Designing a minibinder for Xanthomonas VirK

The surface this binder covers on VirK, a Xanthomonas protein, is made mostly of loops, bordered by short stretches of helix and strand. It mixes aromatic rings with acidic, basic and small polar side chains. The 73-residue binder meets it with its second and third helices.

Target sequence: MKHAHYRAIAFVMLSHIAVAADARDTLSALASATPLQATYADETPRGLSQVVLGRQRIVFGNANVELVTRYQGTLKTHPRADEDFFSNTMDGADLYSVTNRNDEGFRKLGSSHIRSVALLRETDAQGAASLVLCLSDYEDLNHYFYKDRTFTTCTRFSLGKGALALPHEPGASVR

Starting binder: MEEVRRYVESLSAEQVKEYLRSVRARIKRLRFRLAEGVNADEVDRALNEAMATYRVAFDYYEHNIYLPEQARR

The two are predicted to dock like this:
């Protein structure tokens, strides 16, 4: 549902509260002990090819590197998303700050200065679900995602069919 | 990084955009190589330099090309 599935008079207040409460962040929704595998493993550095998601952490198992995360909000549409440098291809992504530091370990993920993560759930035309995980050096997620998204390193992970059982406003569509 | 600023100030708007694309492509390659783990210290230094270059050039682009074009639209 595009945001209008709720029909009661309390709906306006509930939808504001429910958008915060129903807008479960991606890590809370997908937290599991089951590792996710990169969709394009042959084109993915080994250290980035497998993750385990927790509610407040992301563990890259092949690099043995943990990101401790704090949810910051959902990326909003950029007012002018039409240039090579101001793309909004991650509209609807959940944004997280990375609160731990591990310069040596973070190098194995492509930057010793990783400071934030964006997560976007996508569904293809065949109904297969995936997670796009983008790492960024900027702590200010609005600055990075509104002004300079070209500094993301993104990896796509395959999700199981169970992820499609939760009707949520993931990116553009649900089958 | 004053050298980068002087260089981009000598370029046309389209040349600045092409320069930014080339530095962005180099950054993406360096990040991939850093994750592969070969020559990590040298790659990390090169990545930091490329990132600094990009920030200077992008700041110039935003303030002298992008924003003025937005104001005219």
């Amino acid at each position: 549902m595009k945001h209008a599935h709720y029909r009661a008079i309390a709906f306006v207040m509930l939808s504001h509260i429910a958008v915060a409460a129903d807008a479960r962040d991606t890590l809370s929704a997908l937290a599991s002990a089951t590792p996710l595998q990169a969709t394009y493993a042959d084109e993915t550095p080994r250290g980035l090819s497998q993750v385990v998601l927790g509610r407040q952490r992301i563990v890259f198992g092949n690099a043995n590197v943990e990101l401790v995360t704090r949810y910051q909000g959902t990326l909003k549409t950029h007012p002018r998303a039409d240039e090579d440098f101001f793309s909004n291809t991650m509209d609807g992504a959940d944004l997280y700050s990375v609160t731990n530091r591990n310069d040596e370990g973070f190098r194995k993920l492509g930057s010793s200065h990783i400071r934030s993560v964006a997560l976007l759930r996508e569904t293809d035309a065949q109904g297969a679900a995936s997670l796009v995980l983008c790492l960024s050096d900027y702590e200010d997620l609005n600055h990075y995602f509104y002004k300079d998204r070209t500094f993301t390193t993104c990896t796509r992970f395959s999700l199981g069919k169970g992820a499609l059982a939760l009707p949520h406003e993931p990116g553009a569509s649900v089958r | 990084m004053e050298e980068v600023r002087r260089y981009v100030e000598s370029l046309s708007a389209e040349q600045v955009k092409e320069y930014l694309r080339s530095v962005r492509a180099r950054i993406k390659r360096l990040r991939f190589r850093l994750a592969e783990g070969v020559n990590a210290d040298e790659v990390d230094r090169a990545l930091n330099e490329a990132m600094a270059t990009y920030r200077v050039a992008f700041d110039y682009y935003e303030h002298n090309i992008y924003l003025p074009e937005q104001a005219r639209r």

All structures and binding outcomes here are computed predictions, and none comes from an assay. Each variant is made from the best design so far and compared with it. Residues belong to the binder unless marked as the target's.

The first variant is Y61F+E62W+Q70Y, all in the third helix. Y61 rests on target F85, E62 forms a salt bridge with target K147, and Q70 grazes target R80. Is the predicted effect beneficial, detrimental or neutral?

Result: Detrimental. F61 keeps its contact, W62 lies against target F86 and K147, and Y70 against target R80. The new packing may not repay the lost salt bridge and F58's departure from target F85.

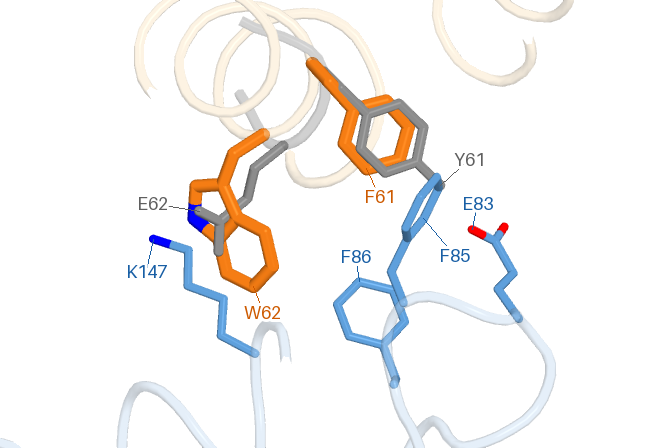
E62W and Y61F near target F85, F86 and K147, with old side chains gray, new ones orange and target residues blue. In every panel, a dashed line is a polar contact in that particular model; a bond that most other predictions lack is treated as absent in the text.

Next is K17I+F58Y+R73K. K17 lies against target F85, F58 touches target F85, F86 and K147, and the terminal R73 has no steady partner. Does predicted affinity improve?

Result: No, it drops. I17 hardly reaches target F85, Y58 retains only target F86, and K73 sits near the similarly charged target R80. Thinner coverage of the aromatic rings is a plausible cause.

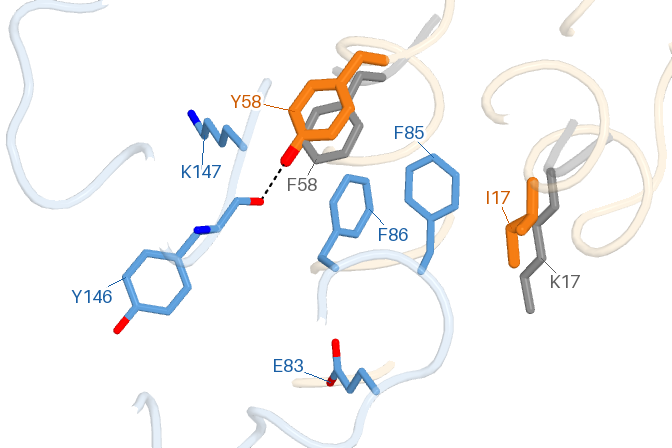
F58Y and K17I near target F85, F86 and K147.

Consider R31Y+A40R+D41E. R31, in the second helix, packs against target G110 and F151, pairs with target D137, and hydrogen-bonds to target T153 and the F151 backbone. A40 brushes target R107, with which D41 forms a salt bridge. Is this variant predicted to bind more strongly or more weakly?

Result: Much more weakly, with no reliable binding arrangement. Target D137 loses its positive partner, and R40 may repel target R107, but these effects cannot be separated.

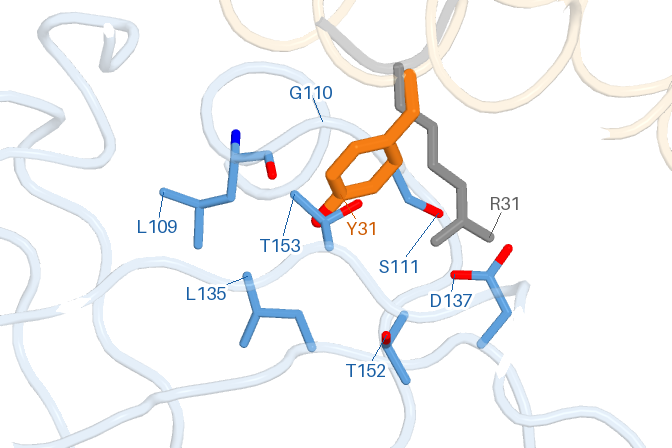
R31Y overlaid on the earlier design's pose, near target G110, D137 and T153.

R31M+Y54W replaces the same arginine along with Y54, which hydrogen-bonds to target T150 and leans on target F151. Would you expect the pair to be beneficial, detrimental or neutral?

Result: Strongly detrimental in the prediction, which finds no convincing complex. Methionine cannot pair with target D137, and nothing else here supplies a replacement charge. That may matter, though neither mutation is tested alone.

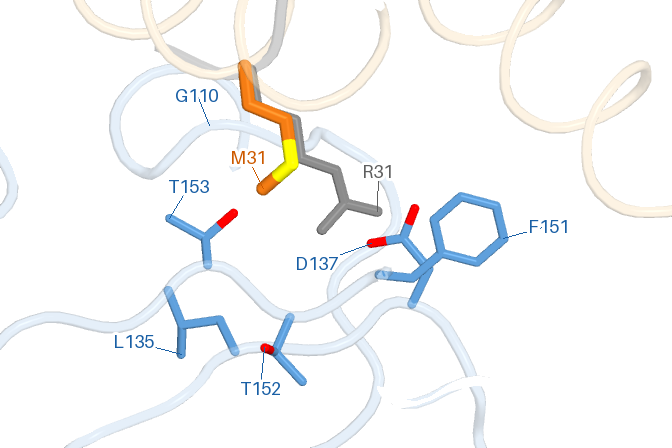
R31M overlaid on the earlier design's pose, near target D137, F151 and T153.

R31N+L34I again changes R31, now together with L34, which lies across target R107, G110 and S111. Can you tell whether predicted affinity improves?

Result: No, it falls sharply, and the binder's placement is uncertain. Short, neutral asparagine probably leaves target D137 unpaired, while isoleucine, branching close to the backbone, may fit differently from leucine.

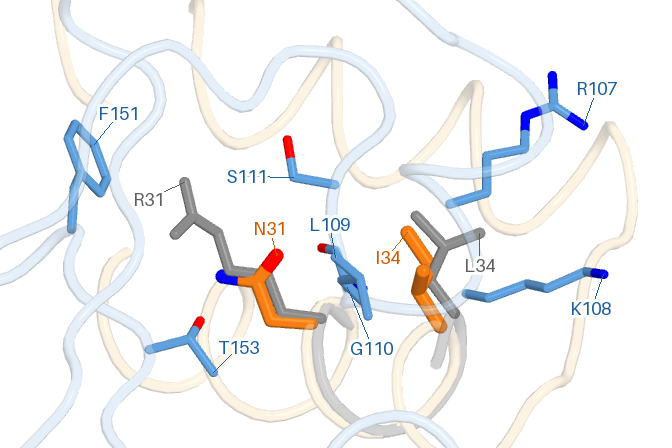
R31N and L34I overlaid on the earlier design's pose, near target R107, G110 and F151.

In L20Y+Q70D, the residues replaced are L20, which rests on target F85, and Q70, at the fringe of target R80. Is the modelled binding stronger or weaker?

Result: Weaker. Neither new residue holds a steady contact, even though aspartate could in principle pair with arginine. K17 loses target F85 and F58 loses target F86, suggesting that bulky tyrosine unsettles the packing around these rings.

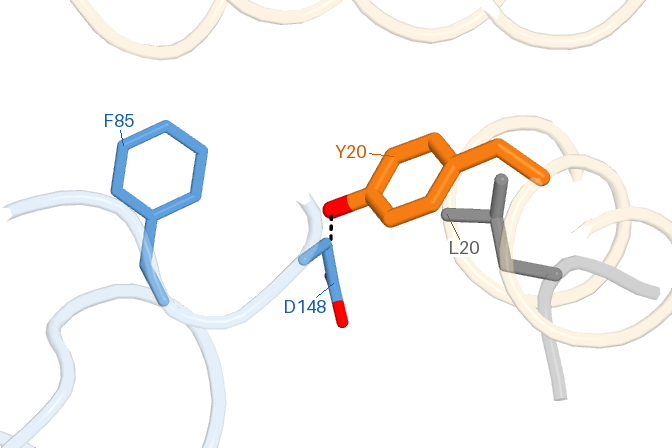
L20Y near target F85 and D148.

D44M+Y66W changes both ends of the third helix. D44 packs and pairs with target R107 and hydrogen-bonds to target S112, while Y66 lies against target R80 and F86. Which label fits the prediction: beneficial, detrimental or neutral?

Result: Detrimental, by a wide margin, with no dependable pose. Methionine offers neither the charge nor the hydrogen bonding of aspartate, a likely cost, and tryptophan's bulk may add another.

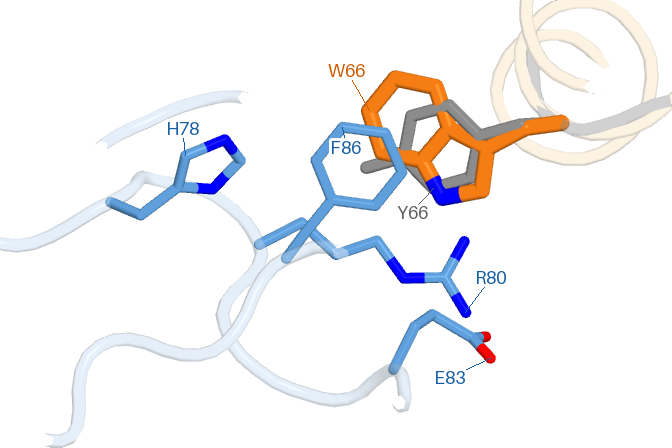
Y66W overlaid on the earlier design's pose, near target R80 and F86.

Now take F32H+M51K+Y54W. F32 touches target P45, M51 and Y54 both touch target F151, and Y54 hydrogen-bonds to target T150. Does computed affinity improve?

Result: Yes, and all three mutations are carried forward. H32 stays on target P45. K51 keeps target F151 while adding a salt bridge to target D137 and a hydrogen bond to target S111. W54 spans target F85, D148, T150 and F151, and hydrogen-bonds to the aspartate. Lysine's greasy stem and charged tip seem suited to this mixed site, and the broad tryptophan ring links two aromatic patches.

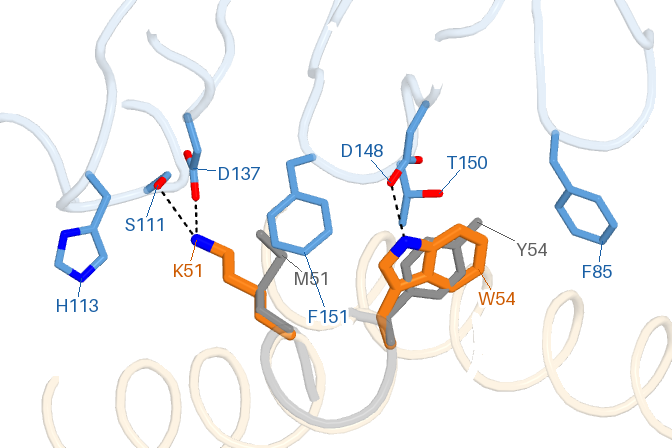
Y54W and M51K near target F85, D137, D148 and F151.

On this new background comes I27L+D44Q. I27 now packs against target T150, and D44 still pairs with target R107. Is the variant a stronger or weaker predicted binder?

Result: Far weaker, with no trustworthy placement. Glutamine is polar but uncharged, so this second unfavorable replacement of D44 points to a need for its negative charge. Leucine's different shape could also contribute.

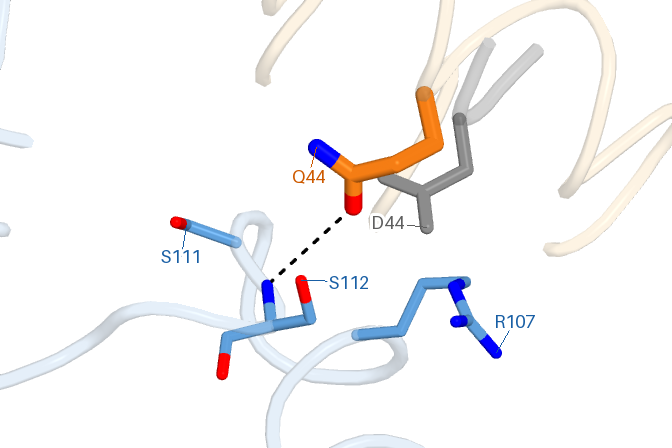
D44Q near target R107, S111 and S112.

L20E+L34E+E62K alters L20 on target F85, L34 on target R107 and G110, and E62, the partner of target K147. Is the computed effect beneficial, detrimental or neutral?

Result: Severely detrimental, and no clear complex emerges. Two hydrophobic contacts become charged, and K62 would face another lysine, so any of the three could be responsible.

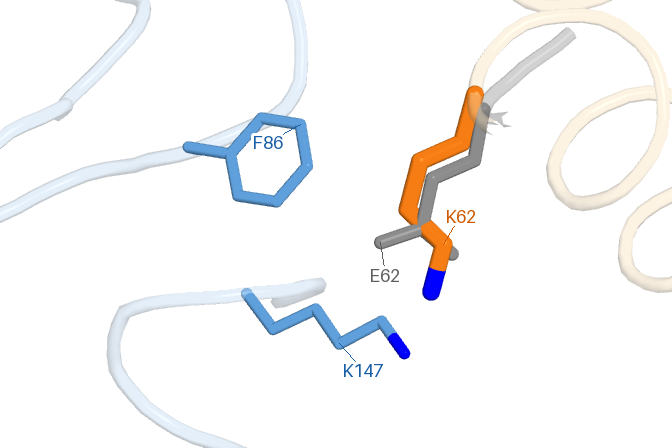
E62K overlaid on the earlier design's pose, near target F86 and K147.

I27V+Q70Y shortens the side chain on target T150 and enlarges the one that skims target R80. Does predicted affinity rise?

Result: Yes, and both mutations are kept. V27 touches target T150 and F151, and Y70 packs against target R80. Y66 gains a hydrogen bond to that arginine, R31 gains one to the target L135 backbone, and R73 pairs with target E83. Valine may let the helix settle more snugly, and aromatic rings suit arginine's flat charged group. Q70Y also appeared in the first variant, so it is no guarantee of improvement.

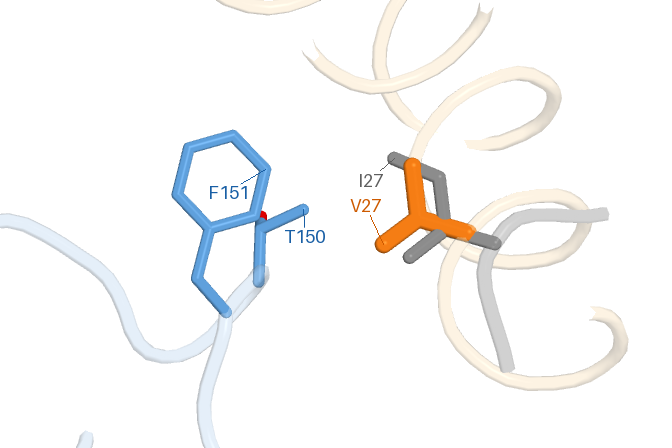
I27V near target T150 and F151.

Next comes R31F+D41N+R55I. R31 now engages target L135, D137, F151, T152 and T153, D41 pairs with target R107, and R55 lies against target F151. Is binding predicted to be stronger or weaker?

Result: Much weaker, without a credible pose. K51 is still available to target D137, so the cause may instead be phenylalanine's rigid bulk, the lost charge opposite target R107, or the shorter reach of I55.

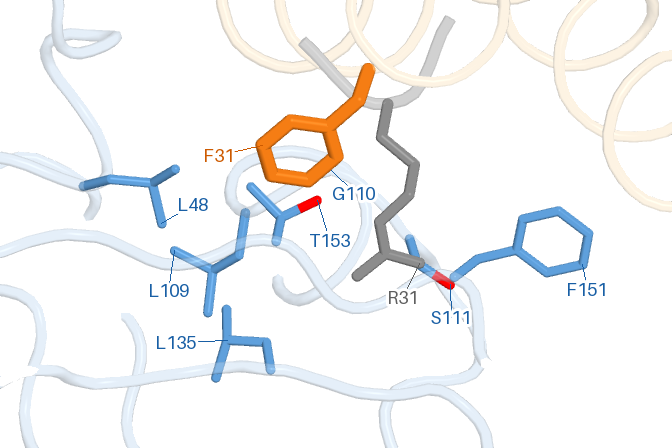
R31F near target L135, F151 and T153.

L20Y+Y70N replaces the leucine on target F85 and the tyrosine on target R80. Beneficial, detrimental or neutral, as modelled?

Result: Strongly detrimental. Y20 only grazes target F85, and K17, R21 and R24 all lose their packing on it, though Y66 gains some. N70 has no steady partner. Both variants containing Y20 disturb this patch, suggesting that tyrosine fits poorly here.

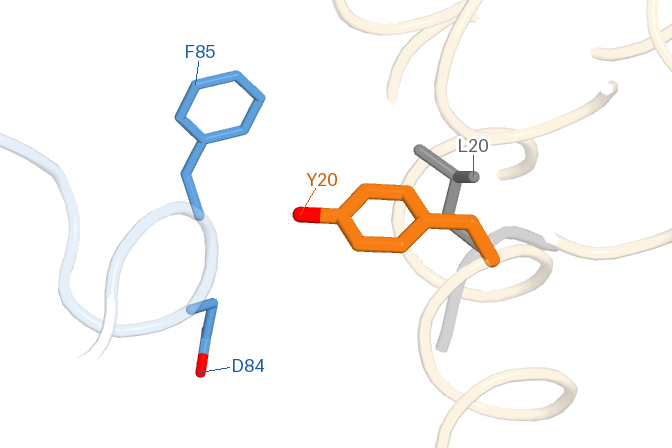
L20Y near target D84 and F85.

W54K+E62Y changes the tryptophan spanning target F85, D148, T150 and F151, plus the glutamate paired with target K147. Does the predicted affinity improve?

Result: No, it drops steeply, leaving the pose unresolved. A slender lysine probably cannot cover the same surface as tryptophan, and tyrosine gives up the salt bridge.

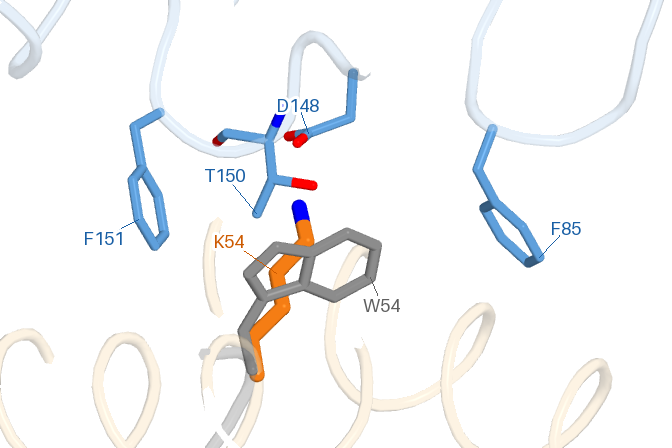
W54K overlaid on the earlier design's pose, near target F85, D148 and F151.

R24Q+R31K replaces two arginines. R24 lies across target F85 and T150, and R31 holds its network around target D137 and T153. Would you predict a stronger or a weaker binder?

Result: Weaker, in the model. Q24 hydrogen-bonds to target T150 but leaves target F85. K31 bonds to target T153 and the F151 backbone, yet loses the salt bridge despite its charge. V27 also slips off target F151, so reduced packing on both rings may explain the decline.

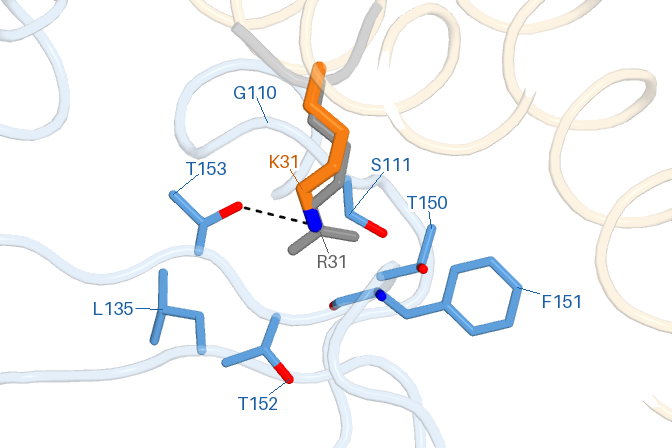
R31K near target L135, F151 and T153.

In V27I+K28E+H32E, V27 starts on target T150 and F151, K28 lightly touches target R149, T150 and T152, and H32 rests on target P45. Is the predicted change beneficial, detrimental or neutral?

Result: Heavily detrimental. I27 retains only target F151, neither glutamate finds a steady partner, and A35 loses target P45 too. A negative charge probably serves this proline less well than a ring, though the other mutations may share the blame.

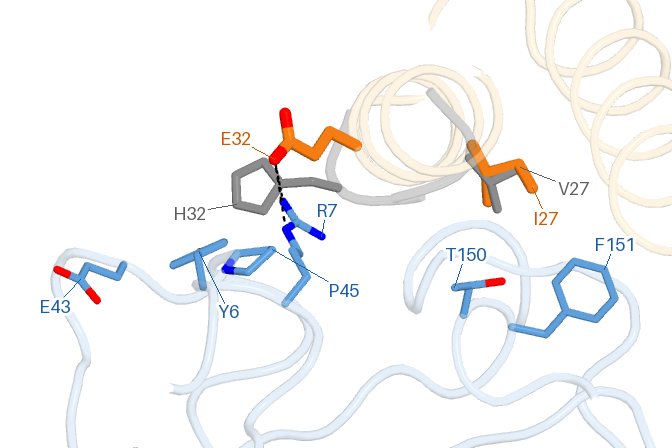
V27I and H32E near target P45, T150 and F151.

R31M+E36I replaces the arginine that bonds to target L135, D137 and T153, and a glutamate lying against target P45. Does modelled affinity improve?

Result: Yes, and both mutations stay. M31 simply packs against target F151, and I36 hardly touches target P45. K28 now packs on target T150 and hydrogen-bonds to the target T152 backbone. With several polar contacts lost, the contacts do not fully explain the gain. Unlike in the earlier R31M variant, K51 is present to pair with target D137, which may make the arginine dispensable.

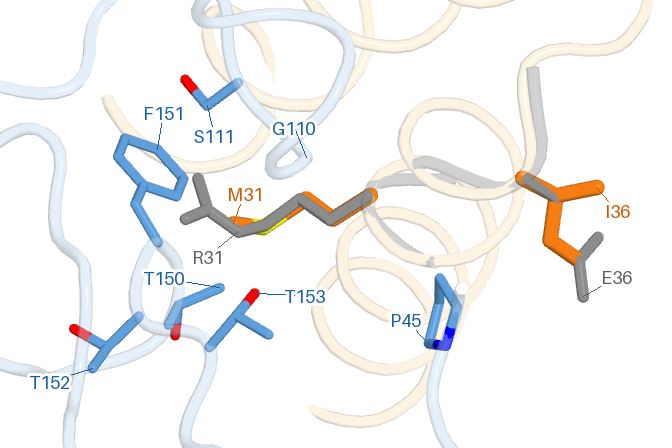
R31M and E36I near target P45, F151 and T152.

That variant is the best overall, carrying I27V+R31M+F32H+E36I+M51K+Y54W+Q70Y. Its predicted binding is far better than that of the starting design, and its interface is modelled with confidence.

Final binder: MEEVRRYVESLSAEQVKEYLRSVRARVKRLMHRLAIGVNADEVDRALNEAKATWRVAFDYYEHNIYLPEYARR

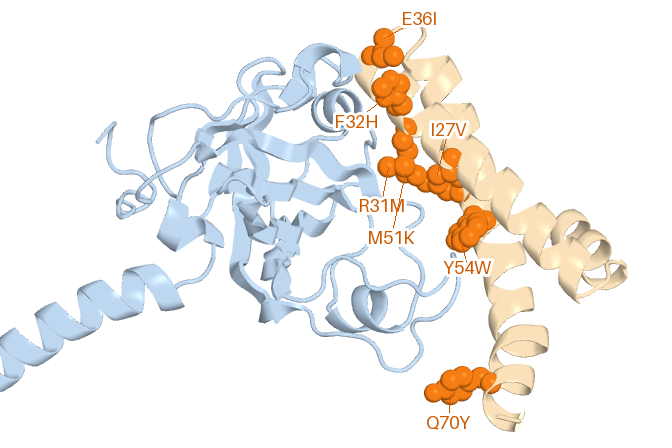
The final complex, with the target pale blue, the binder pale orange and side chains that differ from the start as orange spheres.

The predictions favor a binder that covers the target's aromatic rings closely. Target F85 and F86 take leucine at 20, the long stems of K17, R21 and R24, and aromatic residues at 58, 61 and 66. Target F151 is surrounded by a small valine at 27, methionine at 31 and the stems of K51 and R55, with tryptophan at 54 bridging to target F85. Rings at 32 and 70 suit target P45 and R80, and leucine at 34 covers target R107 and G110.

Around this packing, the predictions favor matched charges: aspartates at 41 and 44 for target R107, glutamate at 62 for target K147, arginine at 21 for target D84, and a positive partner for target D137, here K51. They disfavor removing those charges without a substitute, tyrosine at 20, aromatic rings at 31, and acids at the packing positions 20, 32 and 34. Because every variant combines mutations, these preferences remain inferences, and each may depend on its neighbors.